The starting design is a nanobody set against a DUF3846 domain-containing protein from Pseudomonadota.

Target sequence: MIGDKIIIPGESLDGIHLGENIDNIIGSLKKKYLVERAEGVVYLNNDEVLIGVEDDGFIYTVMCGKNFKGNYKNKLWAGMTVKDVLNNSNEQVAFGGCVVVDKIDGIGLPLPEGYDDFEKITDFLSLDFVFDYLSIFKKSF

Starting nanobody: QLQLVESGGGLVQAGGSMRLSCAASRNIIVYSMGWHRQAPGKQRELVAKIVEDTTKYADSVKGRFTISRDNTKNTVYLQMNSLKVEDTAVYYCAALNLFTAGRYWGQGTQVTVSS

Structure prediction before any mutation:
Amino acid sequence: MIGDKIIIPGESLDGIHLGENIDNIIGSLKKKYLVERAEGVVYLNNDEVLIGVEDDGFIYTVMCGKNFKGNYKNKLWAGMTVKDVLNNSNEQVAFGGCVVVDKIDGIGLPLPEGYDDFEKITDFLSLDFVFDYLSIFKKSF
Amino acid sequence: QLQLVESGGGLVQAGGSMRLSCAASRNIIVYSMGWHRQAPGKQRELVAKIVEDTTKYADSVKGRFTISRDNTKNTVYLQMNSLKVEDTAVYYCAALNLFTAGRYWGQGTQVTVSS
């Protein structure tokens, strides 16, 4: 249900489902959020939730920002630091421009633009670096 | 920031062919790549896109245009055959990262089809 603050990797964030068409839900979104749309992104309450939309309206990713009050199993949340990531996980890999932890497919922390690989997360990021967003996307493994 | 640069546009007679290229500033394997066009006085519209091995085309160009990519050259192509006057537009390259919200655009290249 839209607004439920629940994060399901590879499936949904805040009741917004990957593979759904934005036109089917835009009316419901406008009843609950301030909705702005620009350049293939739908913004809910500024950057509380961001929806990536393909040209034909299908949702390919949903992200949440630091003001989103949900998290994934107290393990991943928008606004966590590199130190938090290391304390909450055993393995960290770069995948699709995101940090993916513990082989959990379909969820990740977007890296800064231009960073798309590392051997260790601290190769390019300090312990106090803050991940602004948490993203869900289609499962690949 | 990902940069996209189109080339290959120009003037062509109706019935002719033209190939557009889009060079990306970095690896494009994690991106959905596409071509859009905007004719004078009209809204920008999707022409073709490619995600991994899957392609999709606007109905108005099916059978005439082919999108392809070469990940080793970070380049996307649009082969345009059997061109019509109504294909006249500025053609833009676009990219989306499959794992984050956001889209990148090139500056565009003019294609003019004369009768």

Numbering runs sequentially along each chain, without an antibody scheme. The binder's CDR3 loop lies across target V41, Y60, M63, F95 and F137, while binder K49, K56 and R103 pair with the target's acidic stretch, E54 to D56. Nothing here is measured: the structures are computed, and each binding change reflects how a prediction model rates the variant's interface. Every variant mutates the best binder so far, called the parent.

## Positions 97 and 100

Q: N97 grazes target Y60 and G96, while T100 rests on target M63 and P110 and hydrogen-bonds to Y60 through its backbone. What does N97S+T100N do?

A: Predicted affinity decreases. S97 still grazes target Y60, and N100 keeps only P110. Either mutation could be responsible, and the lost contacts need not be the cause.

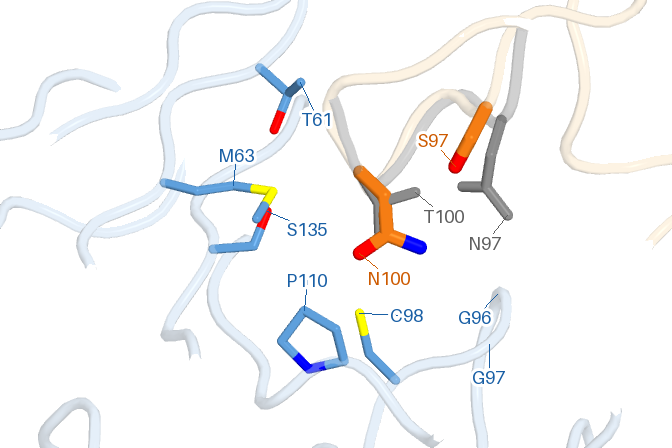
N97S+T100N near target M63, G96 and P110, with old side chains gray, new ones orange and target residues blue. In every panel, a dashed line is a polar contact in that particular model; the description keeps to bonds found in a majority of the models.

## Positions 26 and 102

Q: R26 skims target E113 and G114, and the backbone of G102 bonds to target Y60. How does R26K+G102L fare?

A: It lowers predicted affinity. K26 settles against target G114, while L102 loses the bond and only brushes target M63. Leucine may constrain the loop while offering little packing in return.

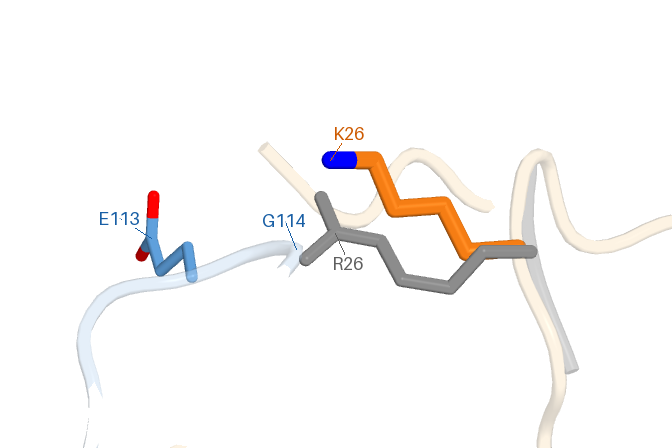
R26K beside target E113 and G114, with the parent laid onto the new pose.

## Positions 97 and 103

Q: N97 lightly touches target Y60 and G96. R103 forms a salt bridge with target D55 and bonds to the backbone of target V53. What follows from N97P+R103P?

A: Predicted affinity decreases sharply, and the binder cannot be placed reliably. Proline has neither arginine's charge nor a backbone NH, and two prolines may well distort CDR3.

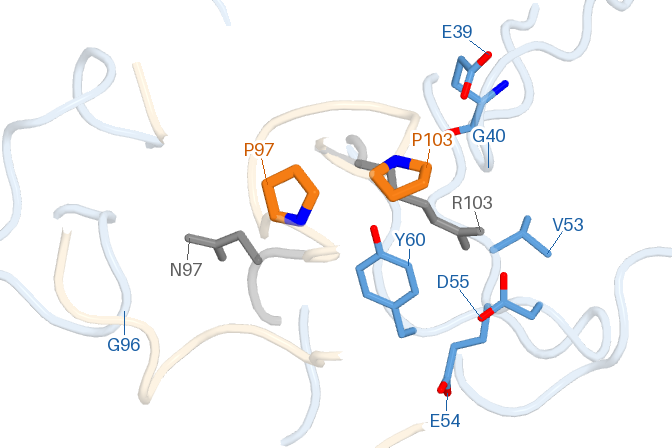
N97P+R103P laid onto the parent's pose, near target V53, D55, Y60 and G96.

## Positions 99 and 100

Q: F99 lies against target F95, G96 and F137, with a backbone bond to S135. T100 meets target Y60, M63 and P110. What about F99Q+T100Q?

A: Predicted affinity is about the same. The glutamines preserve those contacts, and Q100 adds a bond to the backbone of target G97, though binder R103 and Y104 lose hydrogen bonding. An aromatic ring seems dispensable at 99.

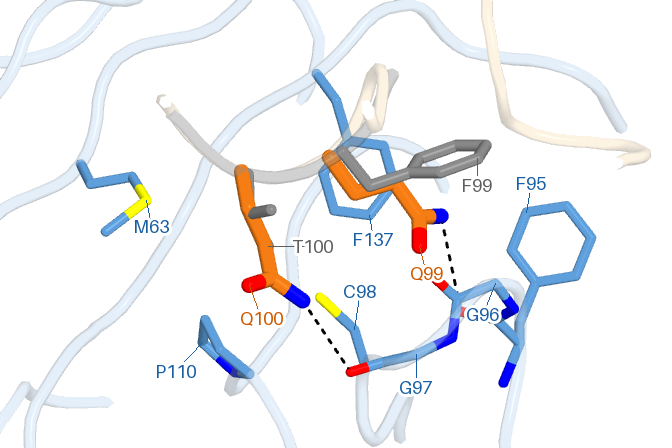
F99Q+T100Q among target M63, F95, G97, P110 and F137.

## Positions 96 and 98

Q: L96 sits on target Y60, and L98 just reaches target Y60, T61 and F137. Where does L96F+L98I lead?

A: To a decrease in predicted affinity. I98 behaves much like leucine, while F96 extends to target G52 and E54. However, binder T100, A101 and G102 lose contact with target M63, V41 and Y60, respectively, suggesting that the larger ring displaces the loop.

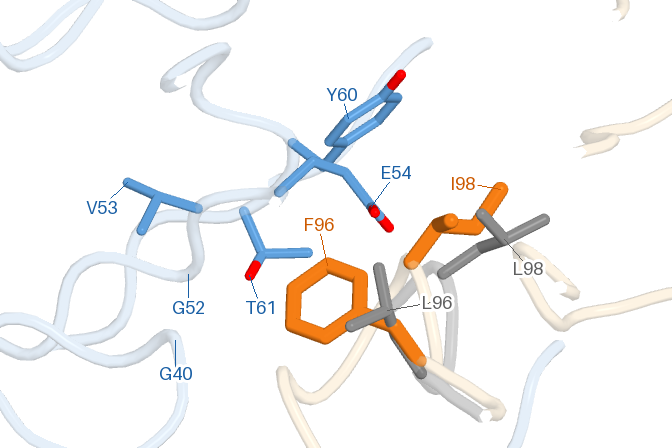
L96F+L98I near target G52, E54, Y60 and T61.

## Positions 98 and 100

Q: L98 skims target Y60, T61 and F137, and T100 engages target Y60, M63 and P110. Does L98T+T100Q matter?

A: Predicted affinity hardly moves. T98 remains a glancing contact, and Q100 keeps target Y60 and P110 but leaves M63, which it apparently can spare.

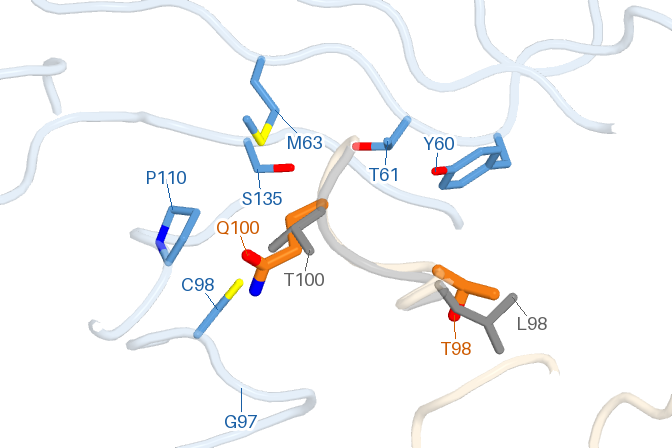
L98T+T100Q near target Y60, T61, M63 and P110.

## Positions 98 and 99

Q: L98 has only glancing contacts, whereas F99 nestles against target F95, G96 and F137. What happens with L98V+F99W?

A: There is a large decrease in predicted affinity, and no dependable pose emerges. Tryptophan may be too bulky for this site, although the pair does not isolate it.

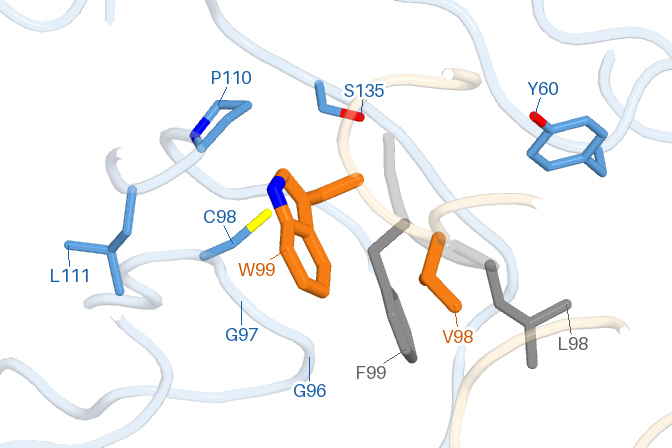
L98V+F99W laid onto the parent's pose, near target Y60, G96, P110 and S135.

## Positions 30 and 98

Q: V30, in CDR1, leans on target G96, and L98 grazes target Y60, T61 and F137. What comes of V30A+L98R?

A: Predicted affinity holds roughly steady. A30 scarcely reaches target G96, and R98 touches as lightly as leucine does. Neither original side chain appears to contribute much.

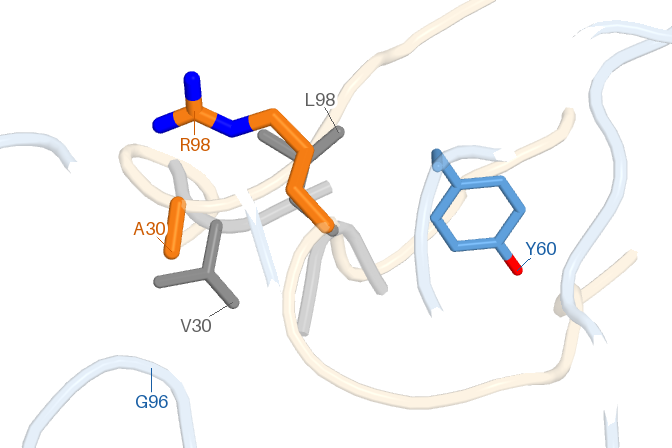
V30A+L98R beside target Y60 and G96.

## Positions 100 and 103

Q: T100 contacts target Y60, M63 and P110, while R103 holds target D55 and the V53 backbone. How does T100D+R103K compare?

A: Predicted affinity decreases steeply, leaving the binder's placement uncertain. Aspartate may be costly to bury beside nonpolar residues, and lysine, though positive, may miss arginine's hydrogen-bond geometry.

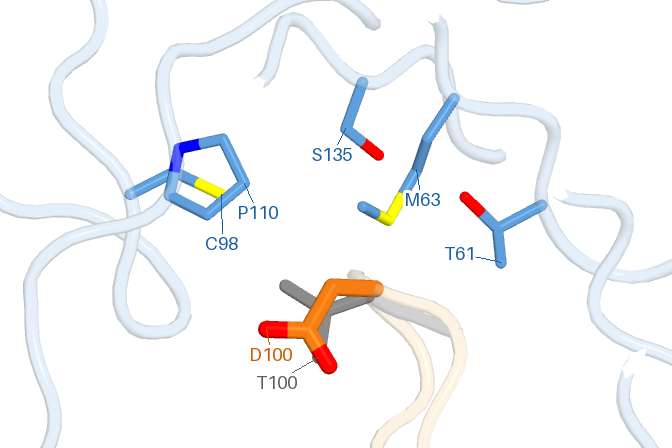
T100D near target T61, M63, C98, P110 and S135.

## Positions 99 and 100 again

Q: F99 covers target F95, G96 and F137, and T100 meets target Y60, M63 and P110. What is the effect of F99E+T100Y?

A: Predicted affinity is essentially unchanged. E99 keeps target F95, F137 and the S135 bond, and adds a bond to the target's G97 backbone. Y100 retains only target P110. New contacts, including a salt bridge from binder R26 to target D116, may offset any loss.

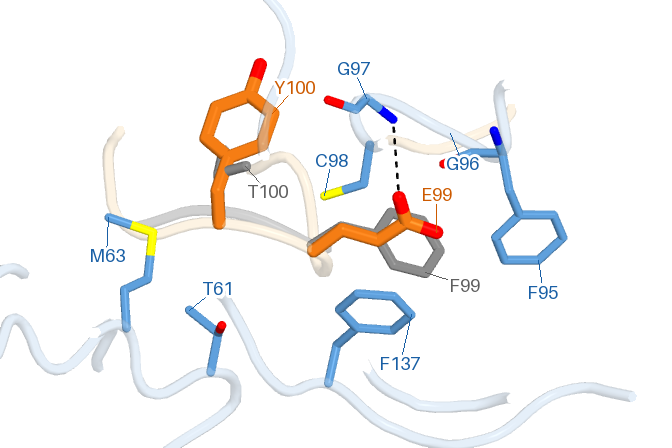
F99E+T100Y among target M63, F95, G97 and F137.

## Positions 98 and 100 again

Q: With L98 brushing target Y60, T61 and F137, and T100 on target Y60, M63 and P110, what does L98V+T100S bring?

A: No real change in predicted affinity. V98 touches lightly, and S100 keeps target Y60 and P110. Since valine is tolerated here, F99W becomes the likelier cause of the drop with L98V+F99W.

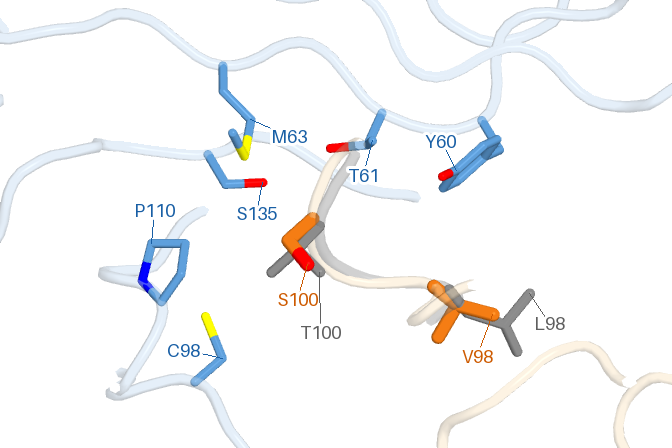
L98V+T100S near target Y60, T61, M63 and P110.

## Positions 31 and 49

Q: Y31 has no consistent target contact, and K49 forms a salt bridge with target E54. What about Y31I+K49H?

A: Predicted affinity decreases greatly, and the model finds no convincing pose. Histidine, shorter and mostly neutral, probably cannot sustain the bridge, though Y31 might also support the binder's own loops.

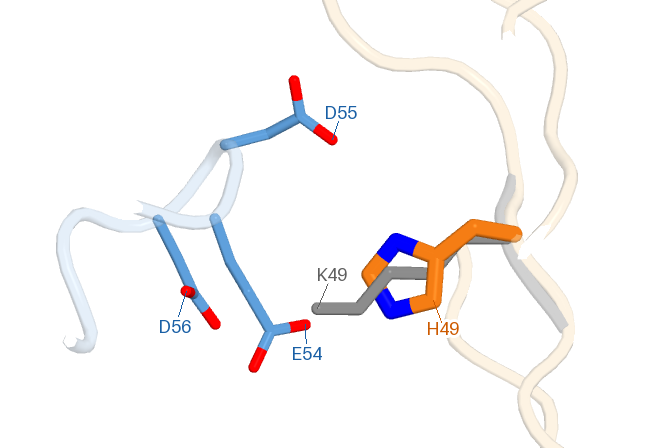
K49H laid onto the parent's pose, beside target E54, D55 and D56.

## Positions 51 and 98

Q: V51 makes no lasting contact, and L98 skims target Y60, T61 and F137. How does V51T+L98F fare?

A: Predicted affinity increases, and this variant becomes the parent. T51 still has no steady partner, but F98 lies against target E54 and Y60. Its broad ring probably supplies packing that the other side chains tried there cannot, although it is not tested alone.

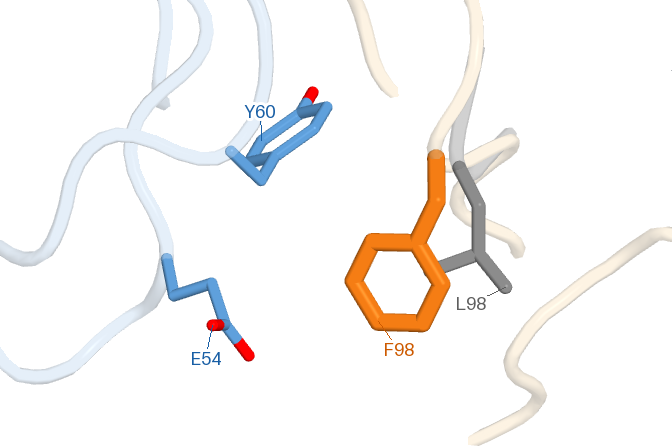
L98F beside target E54 and Y60.

## Positions 26 and 96

Q: In this parent, R26 forms salt bridges with target E113 and D116, and L96 rests on target Y60. What does R26S+L96D do?

A: Predicted affinity decreases sharply. S26 loses hold of the target, D96 sits close to target D55, and binder F98 leaves target E54. Lost attraction and new repulsion between acids probably both contribute.

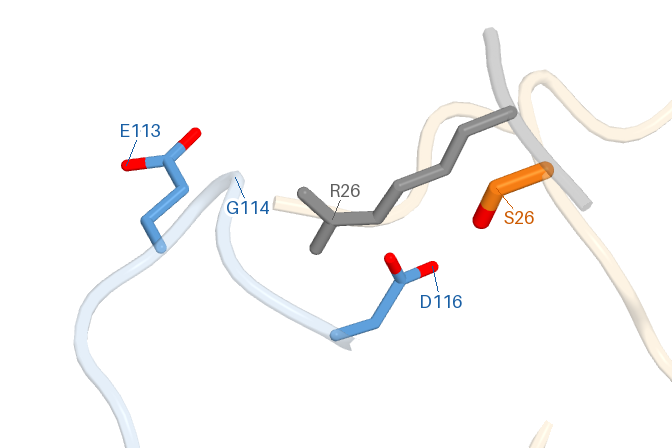
R26S near target E113, G114 and D116.

## Positions 101 and 102

Q: A101 touches target V41 and M63, and G102 makes its backbone bond to target Y60. What follows from A101M+G102N?

A: Predicted affinity increases greatly, and both mutations join the parent. M101 reaches target V41, L50, G52, Y60, T61 and M63, while N102 gives up the bond and grazes target E113. Binder S32 and D53 gain polar contacts with target E54 and K138, respectively, as binder T100 leaves target M63 and P110. Flexible methionine plausibly fills a largely nonpolar site that alanine underfills, though N102 may contribute.

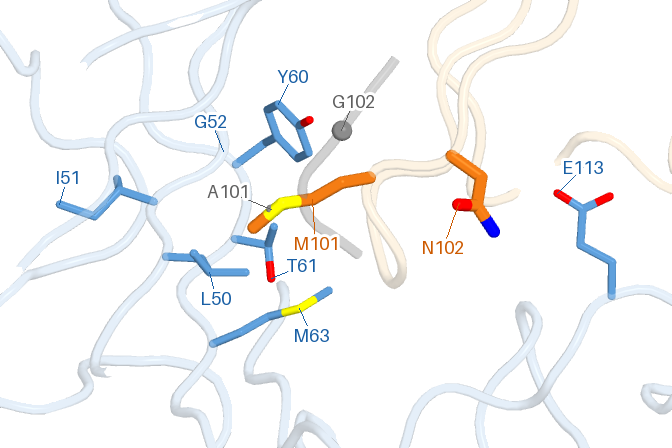
A101M+G102N among target L50, G52, Y60, T61, M63 and E113.

## Positions 26 and 104

Q: R26 now pairs with target D116, and Y104 both rests on and hydrogen-bonds to target E113. Where does R26L+Y104W lead?

A: Predicted affinity decreases, so the parent stays. L26 touches target D116 without a complementary charge, and W104, lacking tyrosine's hydroxyl, hardly reaches target E113. This acidic loop seems to prefer polar partners.

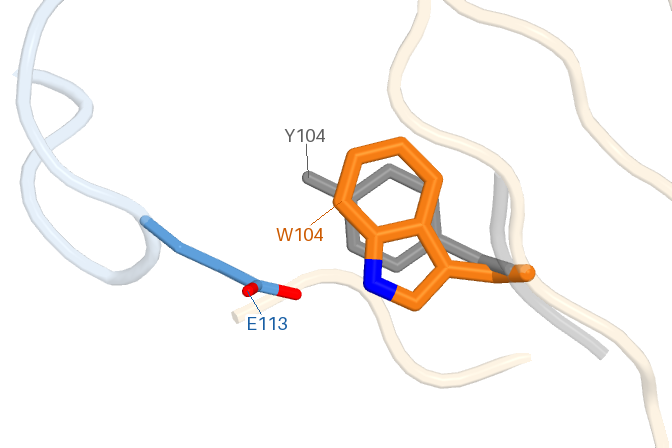
Y104W beside target E113.

## What this target wants

The best design carries V51T+L98F+A101M+G102N, with a confidently modelled interface and predicted affinity far above the start.

Final nanobody: QLQLVESGGGLVQAGGSMRLSCAASRNIIVYSMGWHRQAPGKQRELVAKITEDTTKYADSVKGRFTISRDNTKNTVYLQMNSLKVEDTAVYYCAALNFFTMNRYWGQGTQVTVSS

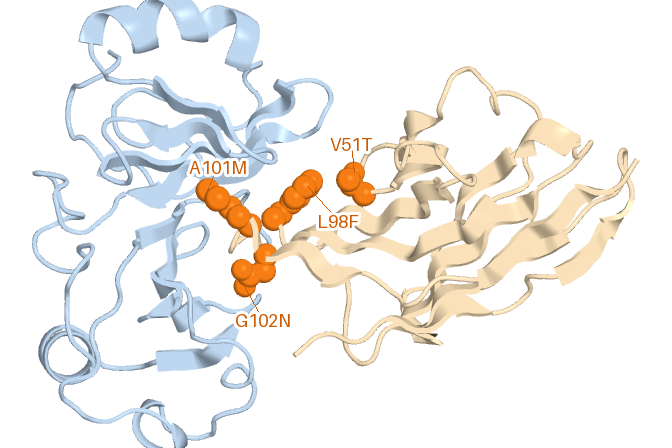
The final complex, with the target pale blue, the binder pale orange and the side chains of V51T+L98F+A101M+G102N as orange spheres.

The predictions favor a CDR3 that covers the strands around target Y60, with leucine at binder position 96, phenylalanine at 98 and a long, flexible nonpolar side chain at 101. Around that core they favor partners for the target's acids: binder K49 and K56 at target E54 and D55, binder R26 at target D116, and binder Y104 at target E113. Binder R103 is worth retaining, since both variants that replace it fare much worse, although it has no steady contact in the final model.

Binder positions 99 and 100 accept several side chains, and the backbone bond from 99 to target S135 persists through those tolerated changes. Because mutations come in pairs, individual preferences remain inferences. With that caution, the predictions argue against prolines in CDR3, aspartate at 96 or 100, extra bulk at 96 or 99, and removing the positive charges that face the target's acids.